A protein surface made of strand edges, exposed backbone and aromatic rings poses a mixed chemical problem. A binder has to cover the greasy parts while offering hydrogen bonds to the polar groups it takes away from water. Here that surface belonged to a RimJ/RimL-family protein N-acetyltransferase from Arthrobacter, and the binder was a nanobody. All structures and outcomes were computed, and none was measured by experiment.

The target sequence: MLLKAATPEDLGAYLHGGAESLAAVLGVSIPAGWPEYPWLIDFTLKALLKQPGQAEWRMYYFLDPELGVLLGSGGYKGPPKNGTVEIGYEIAPGFRGQGYATAAVRQLVDRAFNTVEVAAVEARTLPHTNASGAVLTKAGFACQGIVPDEQTGQAWLWRKTRPEHDP

The starting nanobody: EVQLLESGGGEVQPGGSLRLSCAASGFTLSDYSMSWYRQAPGKQREWVSEITDGGTTAYAESVKGRFTISRDNAKNTLYLQMSSLRAEDTAVYYCAKHFNWGELVYSIHWGQGTLVTVKP

Co-folded model of the target and the binder:
Amino acid sequence: MLLKAATPEDLGAYLHGGAESLAAVLGVSIPAGWPEYPWLIDFTLKALLKQPGQAEWRMYYFLDPELGVLLGSGGYKGPPKNGTVEIGYEIAPGFRGQGYATAAVRQLVDRAFNTVEVAAVEARTLPHTNASGAVLTKAGFACQGIVPDEQTGQAWLWRKTRPEHDP
Amino acid sequence: EVQLLESGGGEVQPGGSLRLSCAASGFTLSDYSMSWYRQAPGKQREWVSEITDGGTTAYAESVKGRFTISRDNAKNTLYLQMSSLRAEDTAVYYCAKHFNWGELVYSIHWGQGTLVTVKP
Repeated sequence: MLLKAATPEDLGAYLHGGAESLAAVLGVSIPAGWPEYPWLIDFTLKALLKQPGQAEWRMYYFLDPELGVLLGSGGYKGPPKNGTVEIGYEIAPGFRGQGYATAAVRQLVDRAFNTVEVAAVEARTLPHTNASGAVLTKAGFACQGIVPDEQTGQAWLWRKTRPEHDP
Repeated sequence: EVQLLESGGGEVQPGGSLRLSCAASGFTLSDYSMSWYRQAPGKQREWVSEITDGGTTAYAESVKGRFTISRDNAKNTLYLQMSSLRAEDTAVYYCAKHFNWGELVYSIHWGQGTLVTVKP
């Protein structure tokens, strides 16, 4: 699985020409049902136009170069804040249940910890048992319970801290 | 401008029913996951129910079989049908618009709430 940072060019291609235009720019096929959350594409484009230097801390495409397909997308909700980044992801419907979500989360965590200022990676789920909690558990996150905050209310907070020996 | 306006709260006897409404403006309701939350006096706000943009529903265990979440896309309105109400259902009920990334929560926008009182 290859993580490719989204750019204003490819995000703009999707917004103006849909999946066909994005496929041409990325050089991969776009599966049915992706994206489930298209609002994030417009949001990310606007964020990158304001702050182009943040691309490494925003959206990534999850690609399979051998199959020539997009598997999903994910990334970070912005640059590190007090040593912490928060992640999100989605896997295209046809690729679910095959371990791609866990692989993507692990790669996002590893990428974040390659930056020395990052001490923790966080994620938020609705406060009930669900598939995302299972993925986060497999990727080594610990549920912190309900932690109130202004943006997410009463979500469950999940955290993975930098391993003590991680270079 | 995103606005969520809850209505339909009031006093009800145990075993009674109410239907809550949440009128949405400034966005298309069916493009987002929507939820109901509630907050009893002196308690933390708790999740009650969700309907995804694809129409899949989920419920807290405490309300399963008694509450039904639904929406009317033509009216841009979210509903919570509550039945078999109990004293512990007394709370301010909030409509919530989710900005999700998969099953992960990106952020939540809240309504102002409507009070439901189930008499002891």

Numbering runs sequentially along each chain, with no antibody scheme. Each round edited the best nanobody so far, the incumbent, and the edits were kept only if the variant outranked it.

Round one put threonine in place of Trp101 and glycine in place of Glu103, both in CDR3, the third binding loop. In a word, the prediction was worse. The edits removed a large ring and a charge, but neither design could be placed reliably on the target, so no contact explained the loss.

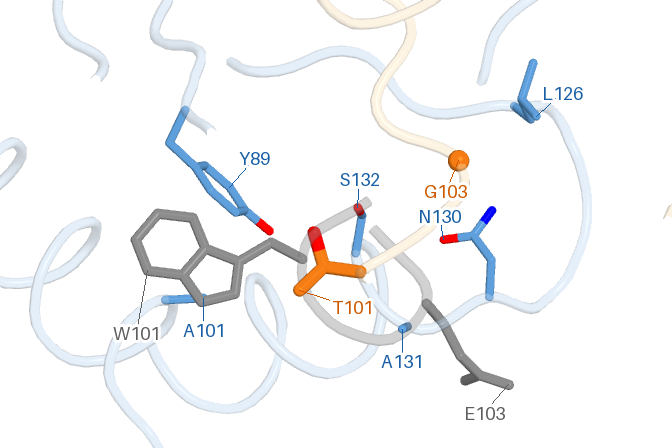
Threonine and glycine in place of Trp101 and Glu103 near target Tyr89, Asn130 and Ser132, with the old binder laid onto the new pose, old side chains gray, new ones orange and target residues blue. Throughout, dashed lines are the polar contacts of just the one model drawn; some don't hold up in repeat predictions, and the text doesn't count them.

Round two put phenylalanine in place of Asn100, tryptophan in place of Val105 and leucine in place of Tyr106. This combination seemed to hurt predicted binding. The loop became greasier, yet its position on the target remained uncertain, and the starting design stayed the incumbent.

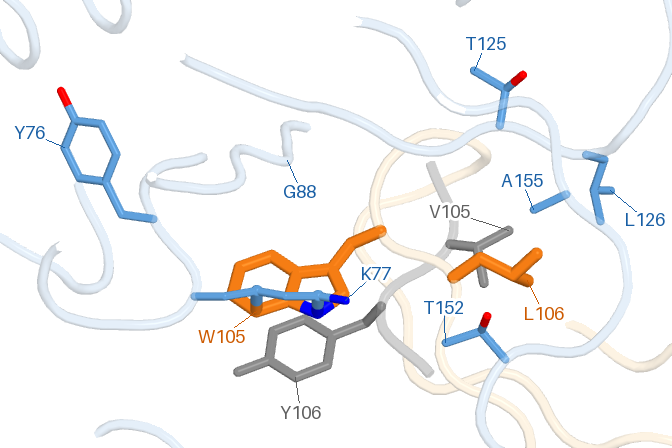
Tryptophan and leucine in place of Val105 and Tyr106, near target Lys77, Leu126 and Thr152.

Round three put threonine in place of Ile108, late in CDR3. The edit rendered the nanobody a far stronger predicted binder. A credible complex now emerged, in which Thr108 paired its backbone with that of target Gln151, rested against Thr152 and hydrogen-bonded to that residue's backbone. Both side chains are branched, but the smaller, polar threonine probably suited this polar target loop better. This variant became the incumbent.

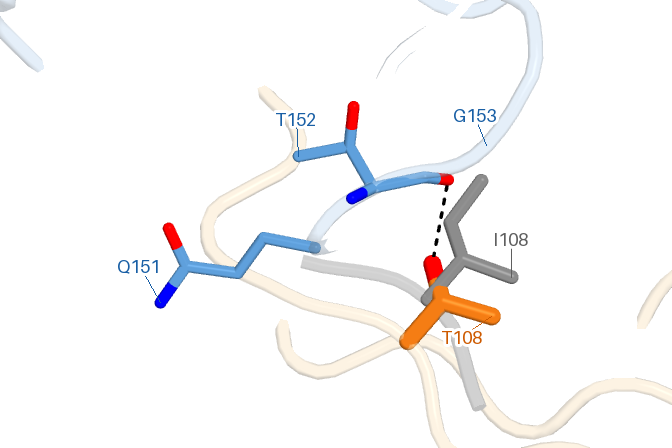
Threonine in place of Ile108, beside target Gln151, Thr152 and Gly153.

Round four put tyrosine in place of Phe99, valine in place of Leu104 and asparagine in place of Thr108. The variant was predicted to associate less readily than the incumbent. Tyr99 still lay against target Trp39, but the shorter Val104 touched only Gly88, where leucine had also reached Tyr89. Asn108 kept its contacts with target Thr152 but lost the backbone pairing with Gln151. Other contacts shifted too, so no single edit could be blamed.

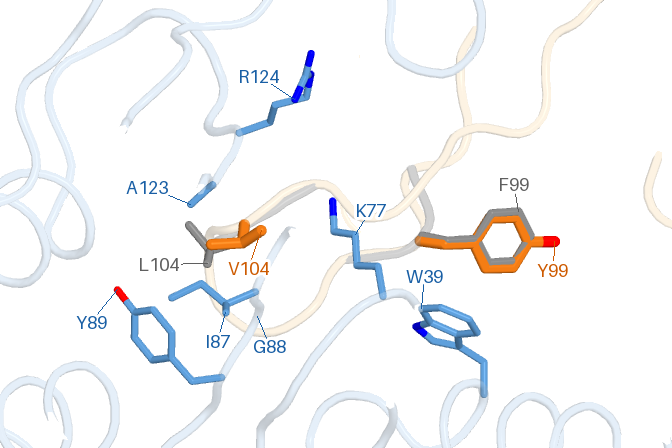
Valine and tyrosine in place of Leu104 and Phe99, near target Trp39, Gly88 and Tyr89.

Round five put tyrosine in place of Trp101 and leucine in place of Gly102. Computed affinity turned out far lower. Trp101 had lain across target Leu40, Gly74, Gly75, Tyr76, Gly88 and Tyr89, where the strand glycines leave room for a broad ring. The backbone of Gly102 had hydrogen-bonded to target Tyr37 and Tyr89. The variant had no dependable placement, perhaps because the ring shrank, its neighbour grew, or both.

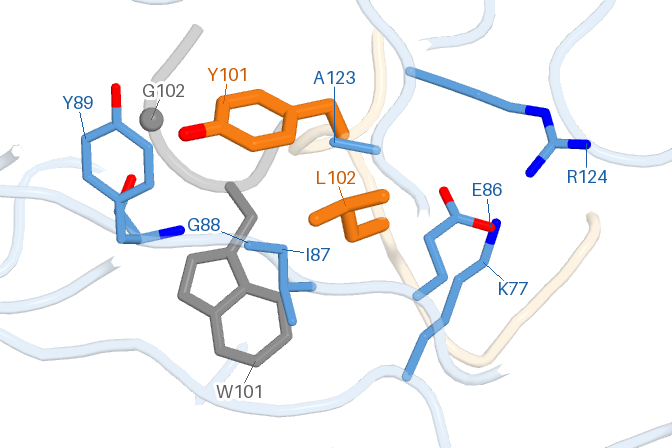
Tyrosine and leucine in place of Trp101 and Gly102, laid onto the earlier design's pose near target Lys77, Gly88 and Tyr89.

Round six put asparagine in place of Gly102 and alanine in place of Leu104. Put briefly, the prediction was far worse. The binding geometry again became uncertain. A side chain at 102 may have disturbed glycine's close backbone approach, while alanine offered little to replace leucine against target Gly88 and Tyr89.

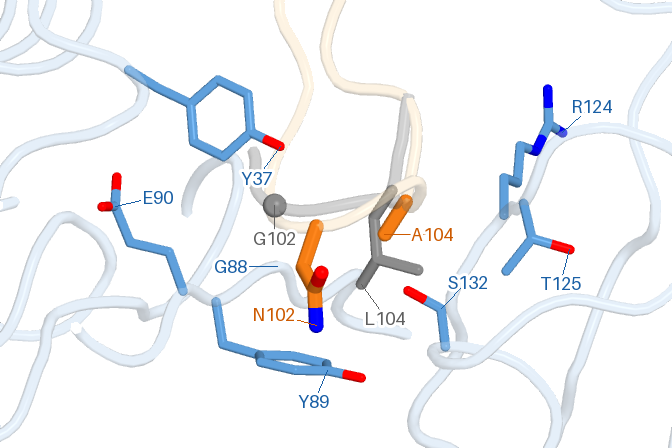
Asparagine and alanine in place of Gly102 and Leu104, near target Tyr37, Gly88 and Tyr89.

Round seven put valine in place of Thr108. This seemed to hurt modelled binding badly. Valine has nearly threonine's shape, with a methyl where the hydroxyl was, yet it gave no trustworthy complex, just as isoleucine had given none. I took this as good evidence that polarity mattered beside target Gln151 and Thr152.

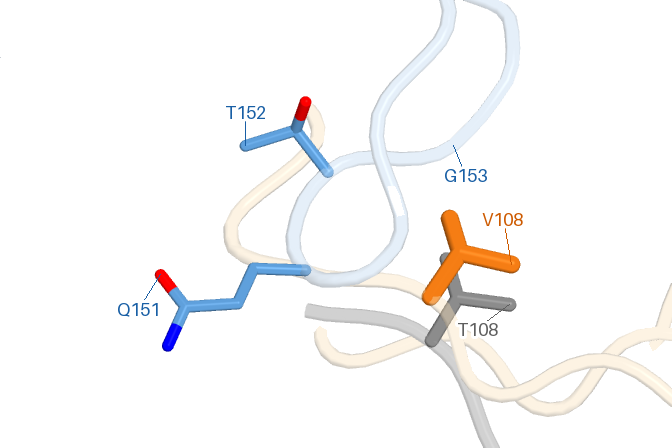
Valine in place of Thr108, beside target Gln151, Thr152 and Gly153.

Round eight put phenylalanine in place of His98, tyrosine in place of Phe99 and methionine in place of Tyr106. Together they left a far weaker predicted binder. His98 had touched target Leu126, and Phe99 had touched Trp39. Tyr106 had nestled among target Trp39, Leu40, Phe43 and Lys77, with a hydrogen bond to Arg58 that methionine would struggle to replace. The variant could not be positioned with confidence, leaving the cause unresolved.

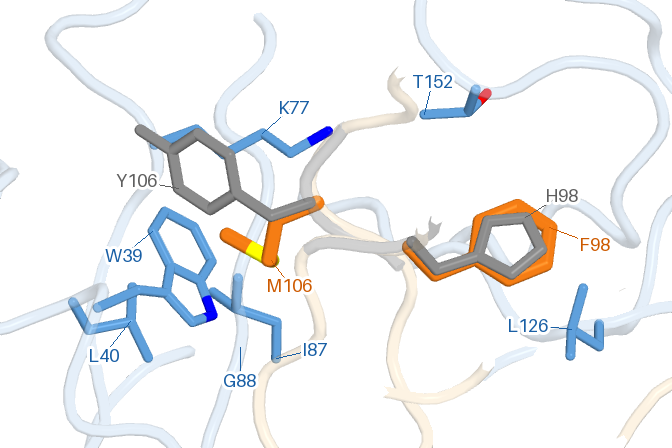
Methionine and phenylalanine in place of Tyr106 and His98, near target Trp39, Lys77 and Leu126.

Round nine put alanine in place of Phe99 and isoleucine in place of Leu104. The target was expected to accept this variant far less readily. Ile104 kept leucine's contacts and added target Ala123, while Ala99 still met Trp39, though with only a methyl group. Elsewhere, the hydrogen bonds from Tyr106 to target Arg58 and from Thr108 to Gln151 disappeared. Losing the ring may have loosened the loop, but that edit was not tested alone.

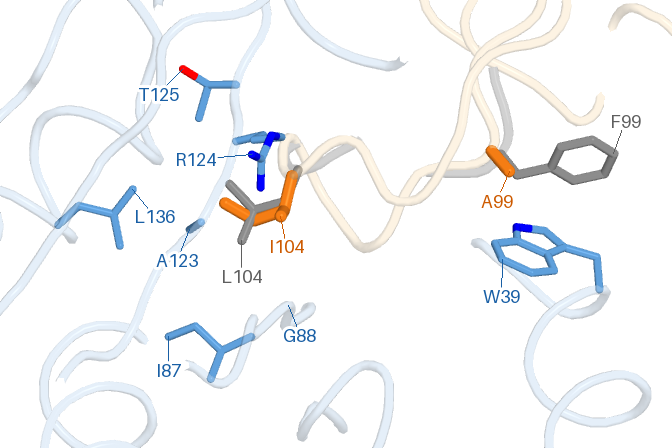
Isoleucine and alanine in place of Leu104 and Phe99, near target Trp39, Gly88 and Ala123.

Round ten put aspartate in place of Gly102 and glutamine in place of Leu104. Predicted affinity fell sharply, and no reliable complex remained. Both positions had lain against the target strand carrying Tyr89, where burying a charge and an amide would plausibly be costly.

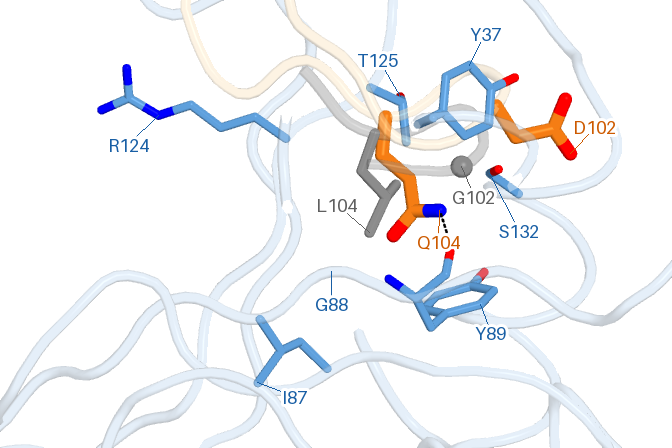
Aspartate and glutamine in place of Gly102 and Leu104, near target Tyr37, Gly88 and Tyr89.

Round eleven put glycine in place of Glu103. My one word for the computed result would be worse. Glutamate had rested against target Asn130 and hydrogen-bonded to the backbones of Ala131 and Ser132, as well as the serine side chain. Glycine made only a backbone bond to Ser132. A target helix begins here, and its exposed amide groups probably welcomed a carboxylate.

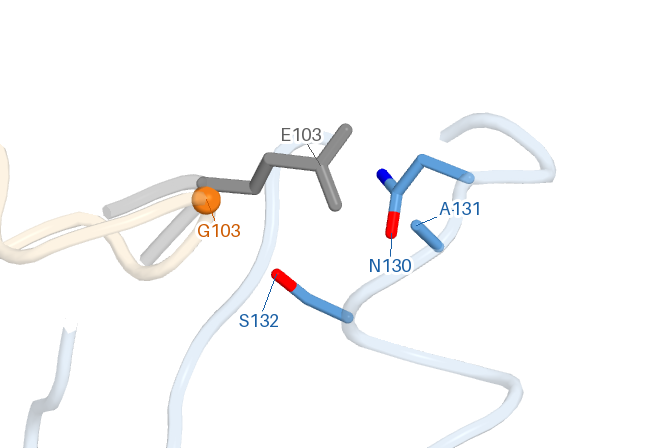
Glycine in place of Glu103, beside target Asn130, Ala131 and Ser132.

Round twelve put arginine in place of Asp53, in CDR2, and lysine in place of Asn100. The pair seemed to help predicted binding. Asp53 had sat near another negative charge, target Glu36, whereas arginine hydrogen-bonded to that residue's backbone and leaned on Tyr37 and Pro38. Lys100 preserved asparagine's contacts with target Tyr37 and Trp39. Relief of repulsion was a plausible explanation, although the edits were not separated. Both passed into the new incumbent.

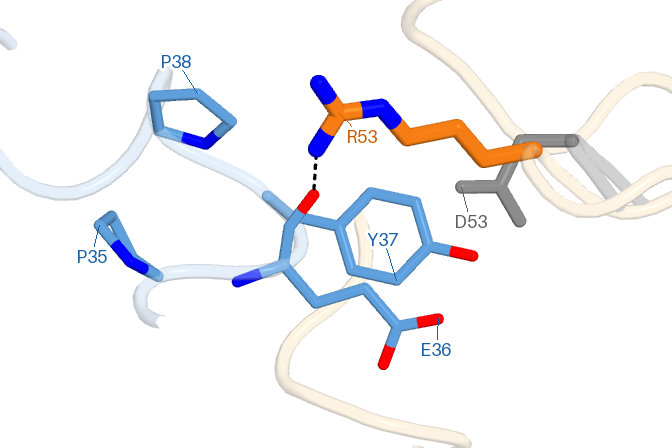
Arginine in place of Asp53, near target Glu36, Tyr37 and Pro38.

Round thirteen put aspartate in place of Glu103 and arginine in place of Thr108. These made the nanobody, by prediction, much less potent at binding. The shorter acid held target Ser132 but no longer reached Asn130 or the Ala131 backbone. Arg108 bonded to the backbones of target Thr152 and Gln154 but gave up the pairing with Gln151. Two polar anchors had changed at once, and either might have been responsible.

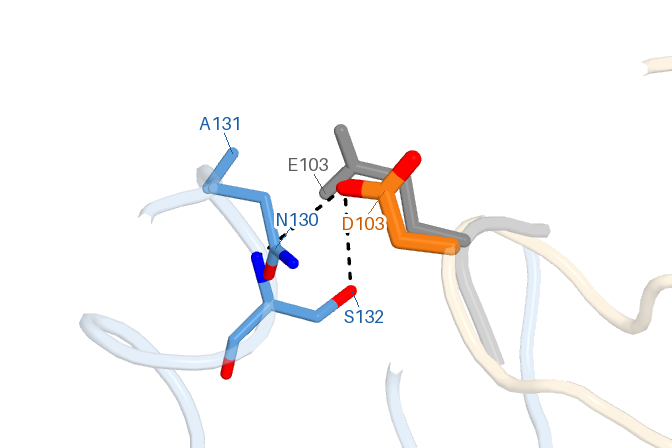
Aspartate in place of Glu103, beside target Asn130, Ala131 and Ser132.

Round fourteen put leucine in place of Glu103. As modelled, this variant associated less readily than the incumbent. Leucine fitted against target Asn130, Ala131 and Ser132 but made none of glutamate's hydrogen bonds. Taken with the glycine result, this suggested that those bonds mattered, and that filling the space was not enough.

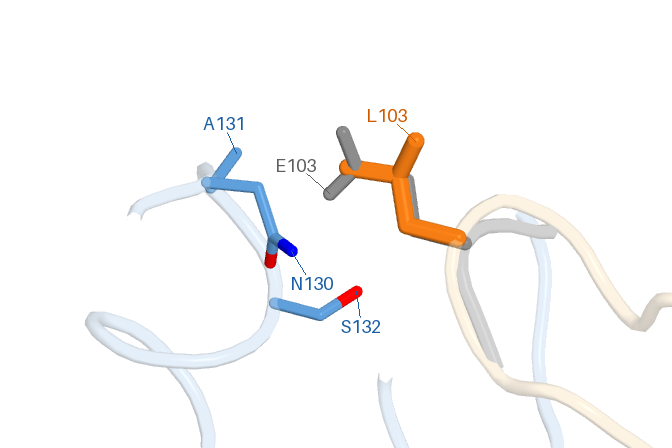
Leucine in place of Glu103, beside target Asn130, Ala131 and Ser132.

Round fifteen put phenylalanine in place of Ser33 and valine in place of Ser35, both in CDR1, along with phenylalanine in place of Trp101. Expected affinity came out far lower. Phe33 gained contact with target Leu126, which position 35 still only grazed. Phe101 lost target Gly74 and Tyr89 and picked up Lys77 and Ile87, while the binder's Glu50 lost Leu126. The smaller ring may have fitted the strands poorly, or the bulkier CDR1 may have displaced its neighbours.

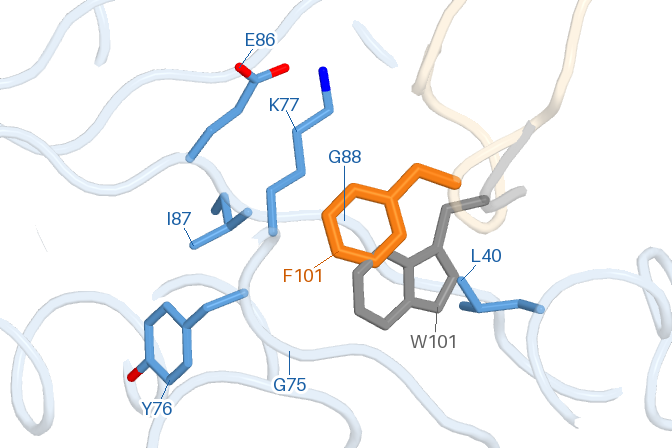
Phenylalanine in place of Trp101, near target Leu40, Gly75, Lys77 and Ile87.

Round sixteen put serine in place of Arg53, isoleucine in place of Leu104 and leucine in place of Tyr106. The prediction, summed up, was better. Ser53 kept contact with target Tyr37 without restoring a negative charge. Ile104 added target Ala123, and Leu106 retained Trp39 and the backbone bond to Lys77, though it lost Phe43. Meanwhile Trp101 traded target Tyr76 for Glu90 and Ser73, hydrogen-bonding to the serine. The loop may have seated more snugly, but the credit belonged to the set, since both CDR3 edits had also appeared in losing combinations. All three were carried forward.

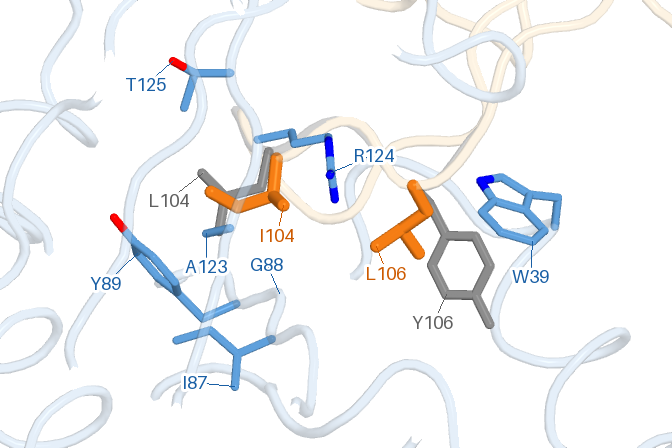
Isoleucine and leucine in place of Leu104 and Tyr106, near target Trp39, Tyr89 and Ala123.

Round seventeen put valine in place of Phe99, leucine in place of Glu103 and tryptophan in place of Ile104. The trio appeared to damage computed binding severely, leaving no convincing placement. It removed the ring beside target Trp39 and the carboxylate at the helix, and the tryptophan may have overfilled the space between Gly88, Tyr89 and Ala123.

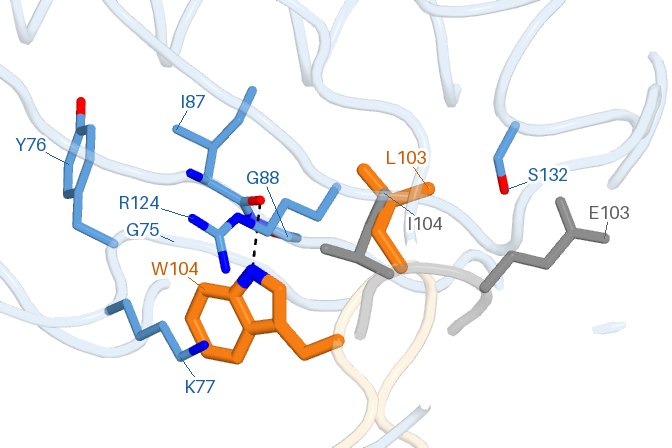
Tryptophan and leucine in place of Ile104 and Glu103, near target Gly88, Arg124 and Ser132.

Round eighteen put glutamate in place of Thr52, in CDR2, aspartate in place of Lys100 and tyrosine in place of Trp101. They rendered the binder far weaker in prediction, and its position became uncertain. Thr52 had brushed target Tyr37 and Lys100 had rested on it, so the new acids may have been repelled by neighbouring Glu36. Tyrosine was also unlikely to match tryptophan's broad coverage of the strands.

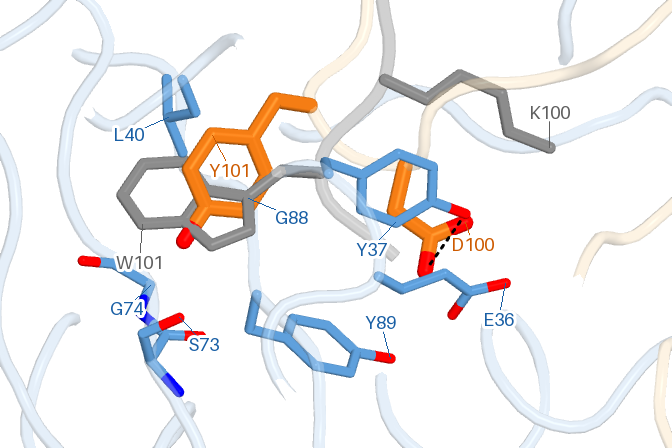
Tyrosine and aspartate in place of Trp101 and Lys100, near target Glu36, Tyr37, Ser73 and Gly88.

The best of the series was therefore the variant from round sixteen, which ranked far above the start and had a confidently predicted interface. It carried serine in place of Asp53, lysine in place of Asn100, isoleucine in place of Leu104, leucine in place of Tyr106 and threonine in place of Ile108.

Its sequence: EVQLLESGGGEVQPGGSLRLSCAASGFTLSDYSMSWYRQAPGKQREWVSEITSGGTTAYAESVKGRFTISRDNAKNTLYLQMSSLRAEDTAVYYCAKHFKWGEIVLSTHWGQGTLVTVKP

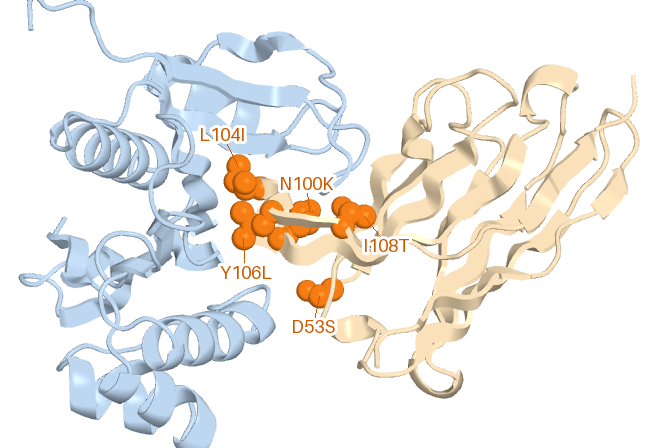
The whole final complex, with the target pale blue, the binder pale orange and the side chains that differ from the start as orange spheres.

For this target, the predictions favored an interface carried mainly by CDR3. The firmest evidence, from single edits, supported two polar anchors: threonine at 108 against target Gln151 and Thr152, and glutamate at 103 against the helix beginning at Ala131. Combined edits pointed more tentatively to tryptophan at 101 across the glycine-rich strands, glycine at 102, phenylalanine at 99 against target Trp39, and leucine or isoleucine at 104. In the best design, Val105 also paired its backbone with target Arg124, and leucine sufficed at 106. Near target Glu36, the favored designs had neutral or positive residues at binder positions 53 and 100.

The predictions disfavored a hydrophobic side chain at 108 and the loss of glutamate's hydrogen bonds at 103. With less certainty, they also argued against a smaller residue at 101, a side chain at 102, a tiny, polar or very bulky residue at 104, and acids near the target's Glu36.